Mutations at the interface between an antibody Fv and lipoprotein LpqH

Target, lipoprotein LpqH from Mycobacteriaceae: MPPGTAQVTINDHALPETHAVKCVPMGSLTAVTTGDSAVGTNAFVSNESALTAKSVNISNLGGFTGSFADGLQGAAGVTLQGYTYTIRGRAEGFDTDNASLRAVGTFTIKVAC

Starting binder, heavy and light variable domains: VH: QVQLVQSGAEVKKPGSSVKVSCKASGGSLSNNELSWVRQAPGQGLEWMGWIYSNLDATNYAQKFQGRVIITADESSNTAYMELNSLKSEDTAVYYCAKLDITIVQTGNKFGLEVKIIWGQGTMVTVSS VL: DIVLTQTPLSLPVSLGDQASISCRSSQSLLDKYGDNNLHWYLQKPGQSPKLLIYKASNRASGVPDRFSGSGSGTDFTLKISRVEAEDLGVYFCSQQSVGYPQTFGAGTKLELK

Modelled complex:
Amino acid sequence: MPPGTAQVTINDHALPETHAVKCVPMGSLTAVTTGDSAVGTNAFVSNESALTAKSVNISNLGGFTGSFADGLQGAAGVTLQGYTYTIRGRAEGFDTDNASLRAVGTFTIKVAC
Amino acid sequence: QVQLVQSGAEVKKPGSSVKVSCKASGGSLSNNELSWVRQAPGQGLEWMGWIYSNLDATNYAQKFQGRVIITADESSNTAYMELNSLKSEDTAVYYCAKLDITIVQTGNKFGLEVKIIWGQGTMVTVSS
Amino acid sequence: DIVLTQTPLSLPVSLGDQASISCRSSQSLLDKYGDNNLHWYLQKPGQSPKLLIYKASNRASGVPDRFSGSGSGTDFTLKISRVEAEDLGVYFCSQQSVGYPQTFGAGTKLELK
């Protein structure tokens, strides 16, 4: 993938490619952001030992809002190939058009830093 | 790290309303759900509803639908729970609770701390 | 709604005893991802609840290994291998299943004989 691009898939529905990408290293953590706080994703990955996903927040993408948080809810894995992260898993939250019920959203976030 | 500080105890008459506040400090109220849960004396916990303040999205337990209003004020970093048409059965401690994800620094290492943060609780007594 | 039934409601112990608390669900909490969406909280006197165990068997951060959770489907158990004074209080199970509101058990009071 070209640097500074991302492809997000929510519940097996691929969303349009985006260039709203920010990757911020903080020691062993890297913050990986697509879109913005209203419509987008925010993820923290760690390379302190093995490369691991620590959190993923999804805001109103593919009709889903929710989070994975290591040590509480959801599940995710991450791989790095070149400068491209692939963060894949499931988050817990709600469907945007039916916020009254708890939902699970699957995600794949590919981000070329 | 986020802390949730709730408003003080209230004594109310049946038929009136109460509005309990939950102020976040050390972090943002938004980004994850904030729930309201109550505990009647000698009873278990009862979920009332939640809010995602950055999406202005709320969800209420069916038992409280029509009597509860959950809101947030981003400028004051404060969530509110209003319960109307109070009855003696509404006497309880009311808690706010939030999923919190914060970056922590231990020496030269950066980590991520995930926990559920609870407010200290607000006693609401409904008596004639 | 999903009903959680805890037994016993009161559990008198001596310090150093093993303690065992049961939580039974009115329907299976095992989801299609293999997770049991059952959690355990401790509420000490005058305090708000704190998470001990998430997803039936995983200790939350900072929780001593004398606490263990087990079970699947509808029957779950919290065990304390050696009760210490700071373990006294009320233990609640809770569930957060897809498509249902969160519910809690009535609680088990762990108290000195």
């Amino acid at each position: 993938m070209p640097p500074g691009t991302a492809q997000v898939t929510i519940n097996d529905h691929a969303l349009p490619e985006t260039h709203a990408v920010k990757c911020v290293p903080m020691g062993s953590l890297t913050a990986v952001t697509t879109g913005d706080s209203a419509v987008g994703t925010n993820a923290f990955v760690s390379n302190e030992s093995a490369l691991t996903a620590k959190s993923v927040n999804i805001s109103n993408l593919g009709g889903f809002t929710g989070s994975f948080a290591d040590g509480l809810q959801g599940a995710a894995g991450v791989t790095l190939q070149g400068y491209t992260y692939t963060i894949r898993g499931r988050a817990e939250g709600f469907d945007t058009d039916n916020a009254s019920l708890r939902a699970v959203g699957t995600f794949t976030i590919k981000v070329a830093c | 790290q986020v802390q949730l500080v709730q408003s003080g105890a209230e004594v109310k008459k049946p038929g009136s309303s109460v509005k309990v506040s939950c102020k976040a400090s050390g972090g943002s109220l938004s980004n994850n759900e904030l729930s309201w849960v109550r505990q009647a004396p000698g009873q278990g916990l009862e979920w009332m509803g939640w809010i995602y303040s950055n999406l202005d999205a709320t969800n209420y337990a069916q038992k409280f639908q029509g009597r509860v209003i959950i809101t947030a004020d981003e400028s004051s970093n404060t969530a509110y729970m209003e319960l109307n048409s109070l009855k003696s059965e509404d006497t309880a401690v009311y808690y706010c609770a939030k999923l919190d994800i914060t970056i922590v620094q231990t020496g030269n290492k950066f980590g991520l701390e995930v926990k559920i943060i609870w407010g200290q609780g607000t006693m609401v007594t409904v008596s004639s | 709604d999903i009903v959680l039934t805890q037994t016993p409601l009161s559990l008198p112990v001596s310090l150093g005893d093993q303690a065992s608390i049961s939580c039974r669900s009115s329907q299976s909490l095992l989801d299609k991802y293999g997770d049991n969406n059952l959690h355990w909280y401790l509420q000490k006197p005058g305090q708000s609840p704190k998470l001990l165990i998430y997803k039936a068997s995983n200790r939350a951060s900072g929780v001593p290994d004398r606490f263990s959770g087990s079970g699947s489907g509808t029957d779950f158990t919290l065990k304390i291998s050696r009760v210490e004074a700071e373990d006294l209080g009320v233990y609640f199970c809770s569930q957060q299943s897809v498509g249902y509101p969160q519910t809690f058990g009535a609680g088990t009071k762990l108290e000195l004989k």

The site spans several target strands and their loops. The heavy chain's CDR-H3 covers hydrophobic patches around target F44 and L72, its CDR-H2 meets target T65 and F94, and the light chain faces charged target residues R90, E92 and R102. Below, binder residues are labelled heavy or light, and unlabelled residues belong to the target. Numbering is sequential along each chain and follows no antibody scheme. All structures and binding effects here are computed, not measured. Each candidate is built on and compared with the baseline, the best design so far.

The first candidate, light Y33->Q, replaces a CDR-L1 ring that rests against R90 and V104. For binding to the target, the mutation is predicted to be detrimental. Glutamine reaches R90 but not V104, and that lost hydrophobic contact may matter in this background. The starting design remains the baseline.

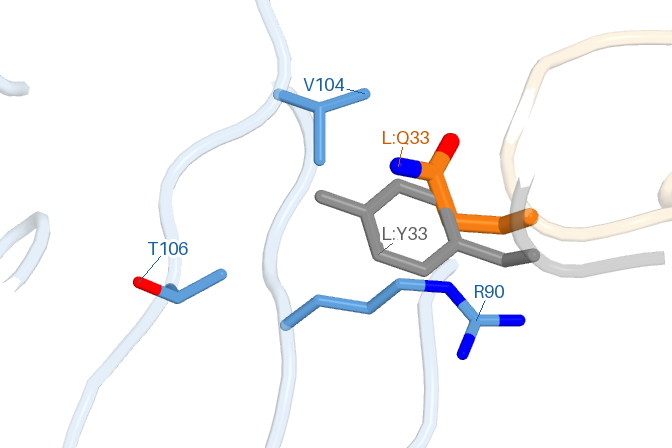
Light Y33->Q beside target R90, V104 and T106, with the old side chain gray, the new one orange and target residues blue. Each close-up shows one of several predicted models, with close polar atoms joined by dashes; the text counts only contacts that most of the models share.

Heavy L112->V shortens a CDR-H3 residue lying against F44 and K54. With this mutation, predicted binding improves, and the candidate becomes the baseline. Valine holds both contacts and also meets L29. Its compact, beta-branched shape may fit these strands more comfortably.

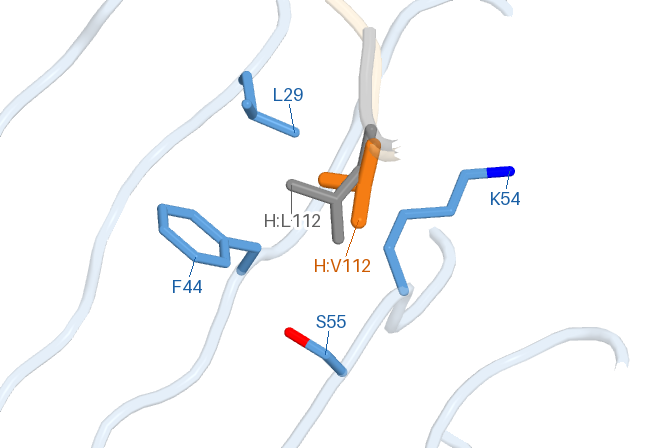
Heavy L112->V with target L29, F44, K54 and S55.

Heavy F110->Y adds a hydroxyl to a CDR-H3 ring that covers M26 and L29. Applied to this binder, it is predicted to be neutral and is not kept. Tyrosine covers the same pair, suggesting that the hydroxyl adds little.

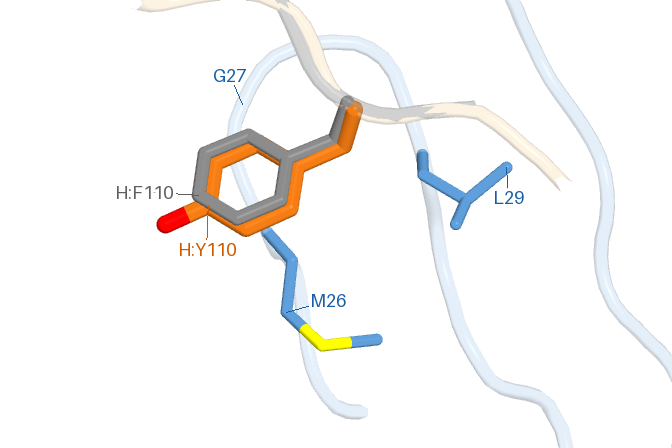
Heavy F110->Y with target M26, G27 and L29.

Heavy L55->N + heavy I103->V alters a CDR-H2 leucine touching A38, N60 and T65 and a CDR-H3 isoleucine touching M26, L29 and F44. The pair strengthens modelled binding, and both mutations are carried forward. Asparagine retains only A38, while valine retains L29 and F44. Elsewhere, heavy N32 gains hydrogen bonds to N57 and S67, and heavy E33 a salt bridge to R102. Smaller side chains may let these polar groups settle closer, but neither mutation can be credited alone.

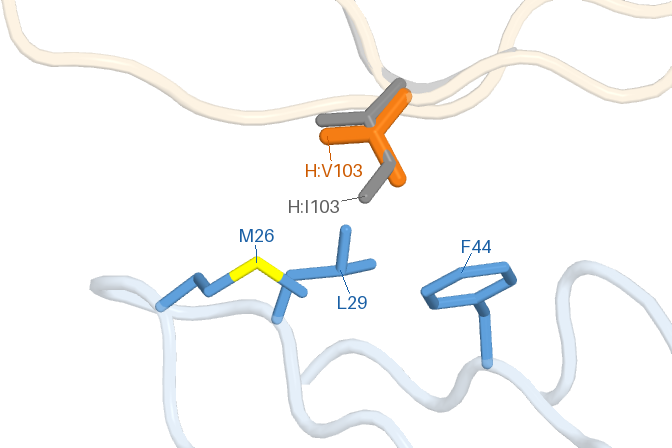
Heavy I103->V with target M26, L29 and F44.

Heavy L99->S + light G99->M changes a CDR-H3 leucine contacting A69, L72 and Q73 and a CDR-L3 glycine whose backbone hydrogen-bonds to that of R102. For binding, the combination is computed to be neutral, and the baseline stands. Serine only grazes L72, and methionine finds no lasting partner. New contacts, including a hydrogen bond from heavy N54 to S59, may offset the losses.

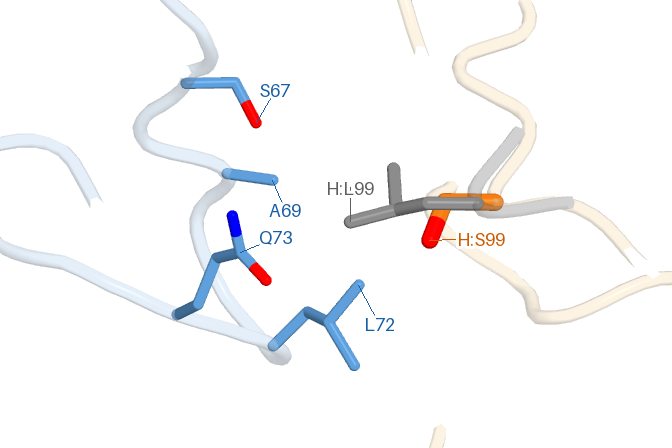
Heavy L99->S with target S67, A69, L72 and Q73.

Light Y54->L replaces a framework tyrosine that lies over G71 and L72 and hydrogen-bonds to the G71 backbone. Predicted binding suffers greatly, and the mutation is discarded. Leucine touches only L72, and heavy L99 loses Q73. With neither a flat ring nor a polar tip, leucine probably holds this target loop less well.

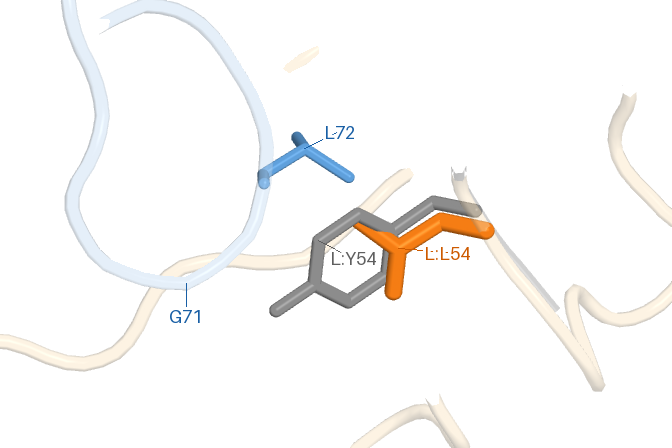
Light Y54->L with target G71 and L72.

Heavy V112->L restores the original leucine where valine contacts L29, F44 and K54. Applied to this baseline, the reversal is predicted to be detrimental, so valine stays. Leucine reaches the same residues, but heavy V103 loses L29. Valine's advantage therefore seems to lie in how it fits among its neighbours, more than in which residues it touches.

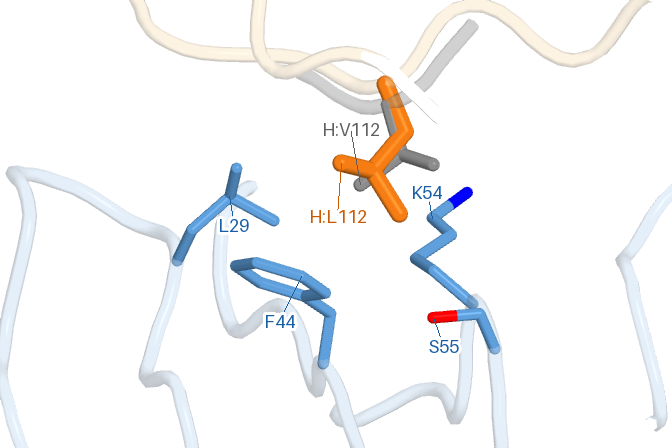
Heavy V112->L with target L29, F44, K54 and S55.

Heavy F110->Y + light Y33->F exchanges the aromatic residue on M26 and L29 and the one on R90 and V104. The pair leaves computed binding as it is and is not adopted. Both rings keep their partners, which suggests that neither site depends much on a hydroxyl.

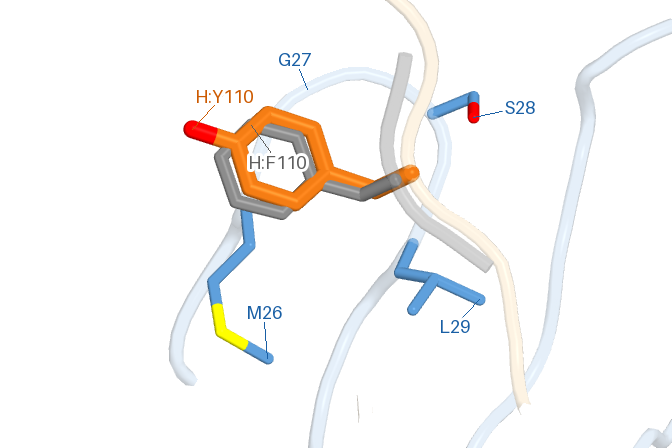
Heavy F110->Y with target M26, G27, S28 and L29.

Light Y33->Q returns on the current baseline, again removing the ring from R90 and V104. For binding to the target, it is now predicted to be neutral, and tyrosine stays. Glutamine loses V104 just as before, so its contacts do not explain the different outcome. The ring's value apparently depends on the rest of the interface.

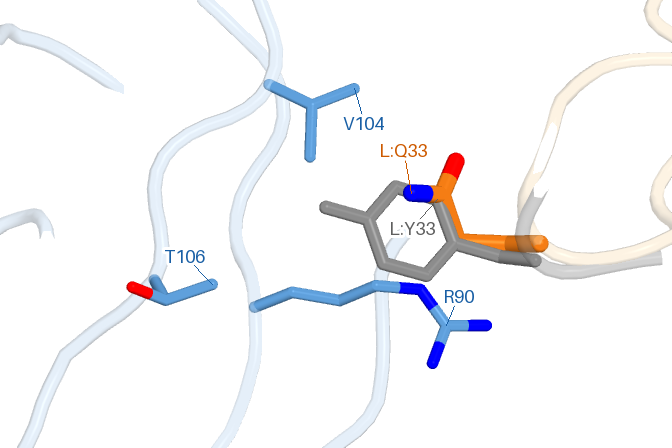
Light Y33->Q with target R90, V104 and T106.

Light Y54->Q + light P101->E replaces the tyrosine on G71 and L72 and a CDR-L3 proline that only brushes S100 and L101. Modelled binding is essentially unaffected, and neither mutation is kept. Glutamine touches only L72, as leucine did there, while glutamate lies against S100 and hydrogen-bonds to it. That gain may compensate for losing G71, or glutamine may simply be better tolerated than leucine.

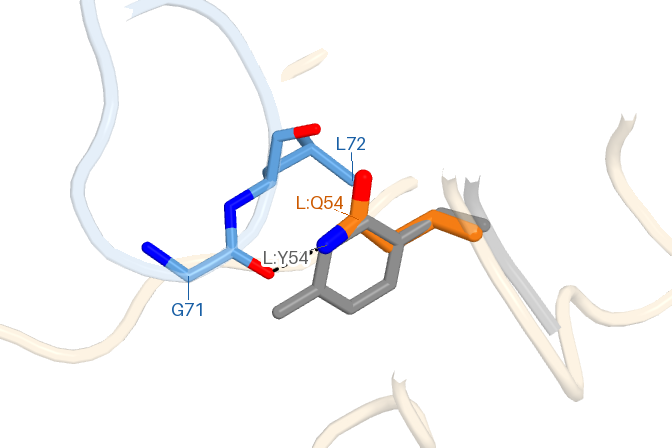
Light Y54->Q with target G71 and L72.

Light Y33->F + light G99->Y changes the ring on R90 and V104 and the glycine bonded to the R102 backbone. In this binder, the pair is predicted to be neutral and is set aside. These contacts all survive, consistent with a backbone bond that does not require glycine. Heavy E33 trades its R102 salt bridge for contact with F94.

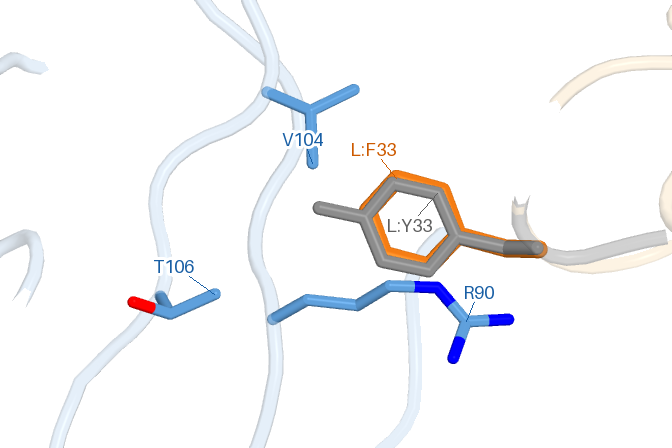
Light Y33->F with target R90, V104 and T106.

Heavy Y52->R + light Q96->M replaces a CDR-H2 tyrosine, which hydrogen-bonds to S59 and lies against T65 and F94, and a CDR-L3 glutamine touching R102. The combination weakens predicted binding and is dropped. Methionine still meets R102. Arginine bonds to the backbones of I58 and G66 but leaves S59 and F94, and heavy N32 loses its bonds to N57 and S67. This rearrangement is a plausible cause, although the two mutations are not separated.

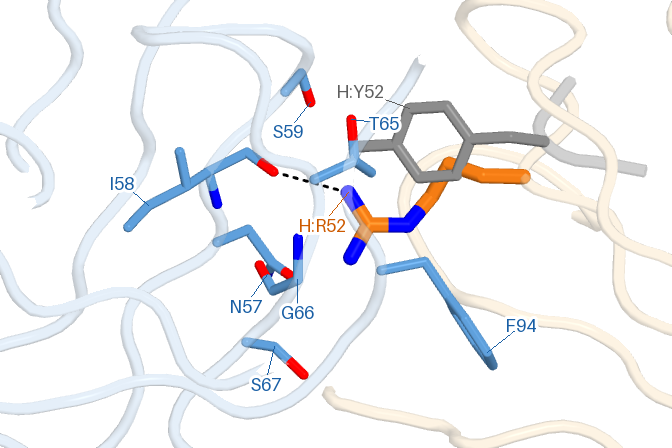
Heavy Y52->R with target I58, S59, T65, G66 and F94.

Heavy F110->M puts a flexible chain in place of the ring on M26 and L29. For target binding, the change is computed to be neutral, and phenylalanine remains. Methionine keeps both contacts, and its backbone hydrogen-bonds to S28. This patch appears to accept hydrophobic bulk whether or not it is aromatic.

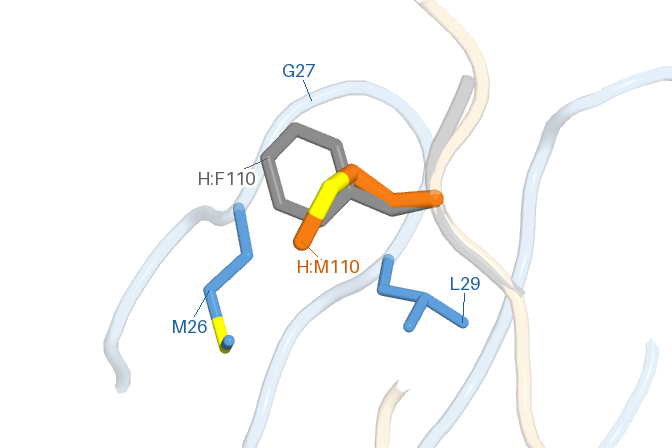
Heavy F110->M with target M26, G27 and L29.

Light Q102->Y enlarges a CDR-L3 residue that has no persistent contact with the target. Predicted binding improves, and the mutation joins the baseline. Tyrosine hydrogen-bonds to target R102, light Y100 comes to rest on S100 and R102, and heavy E33 meets F94. The longer reach probably helps seat CDR-L3 on this loop, outweighing the packing that heavy Y52 and heavy N59 give up.

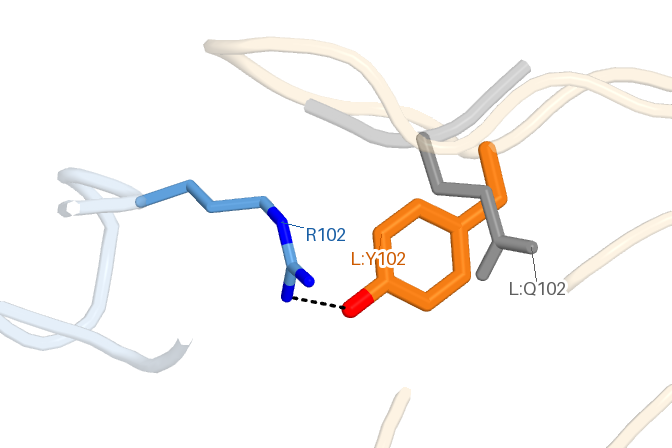
Light Q102->Y with target R102.

Heavy V112->P + light Y102->M replaces the valine on L29, F44 and K54 and the tyrosine bonded to R102. Applied together, they are predicted to be strongly detrimental, and the baseline is retained. Proline keeps only K54, and methionine makes no stable contact. Proline may distort CDR-H3, and methionine lacks the bonding hydroxyl, but the share due to each is unknown.

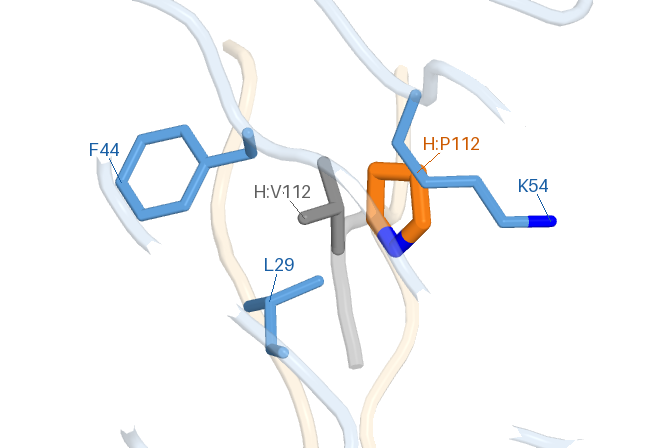
Heavy V112->P with target L29, F44 and K54.

Heavy K109->Y removes a CDR-H3 salt bridge to E48. The mutation leaves expected binding about the same and is not carried forward. Tyrosine leans on E48 and hydrogen-bonds to it, plausibly making up for the lost charge pair.

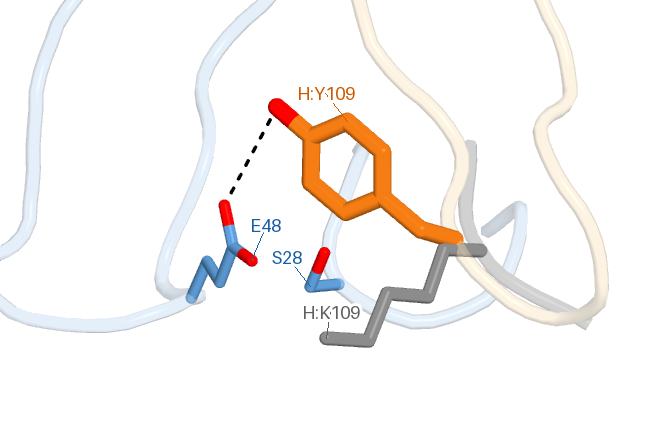
Heavy K109->Y with target S28 and E48.

Heavy Y52->K replaces the tyrosine that bonds to S59 and contacts T65 and F94. Here computed binding suffers severely, so tyrosine is kept. Lysine still reaches T65 and F94, but the S59 bond disappears, along with the heavy N32 bonds to N57 and S67. As with arginine, a flexible cation seems to unsettle the nearby hydrogen bonds.

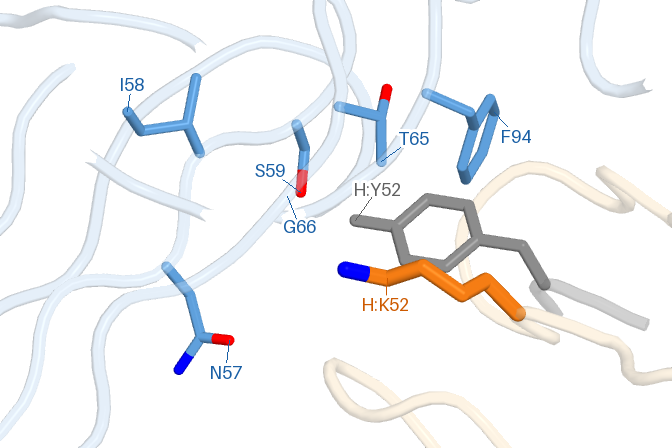
Heavy Y52->K with target N57, S59, T65 and F94.

The best design carries heavy L55->N + heavy I103->V + heavy L112->V + light Q102->Y. It is predicted to bind far better than the start, and its interface is modelled with confidence.

Final sequence: VH: QVQLVQSGAEVKKPGSSVKVSCKASGGSLSNNELSWVRQAPGQGLEWMGWIYSNNDATNYAQKFQGRVIITADESSNTAYMELNSLKSEDTAVYYCAKLDITVVQTGNKFGVEVKIIWGQGTMVTVSS VL: DIVLTQTPLSLPVSLGDQASISCRSSQSLLDKYGDNNLHWYLQKPGQSPKLLIYKASNRASGVPDRFSGSGSGTDFTLKISRVEAEDLGVYFCSQQSVGYPYTFGAGTKLELK

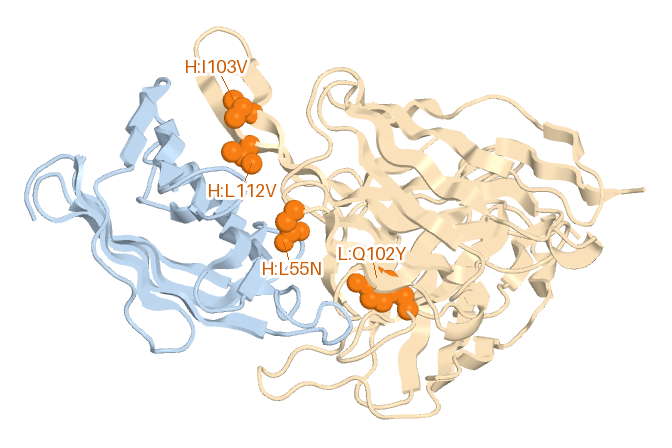
The whole final complex, with the target pale blue, the binder pale orange and side chains that differ from the start as orange spheres.

Against this target, the predictions favor compact hydrophobic side chains over L29 and F44. Valine is preferred to leucine at heavy 112, and valine at heavy 103 is favored together with asparagine at heavy 55. They also favor tyrosines whose polar tips find partners: heavy 52 at S59, light 54 at the G71 backbone and light 102 at R102. Hydrogen bonds from heavy N32 to N57 and S67, aliphatic CDR-H3 residues around L72, and salt bridges from light D35 to R90 and light K55 to E92 round out the modelled interface, though their individual worth is untested.

Other positions allow more choice. Heavy 110 accepts phenylalanine, tyrosine or methionine, and heavy 109 can meet E48 with lysine or tyrosine. An aromatic ring is the safer option at light 33, where glutamine is tolerated in only one of two backgrounds. The predictions argue against a positive charge at heavy 52, leucine at light 54, and proline at heavy 112 combined with methionine at light 102. They tend to favor side chains that fit their own patch while supporting the contacts of their neighbours.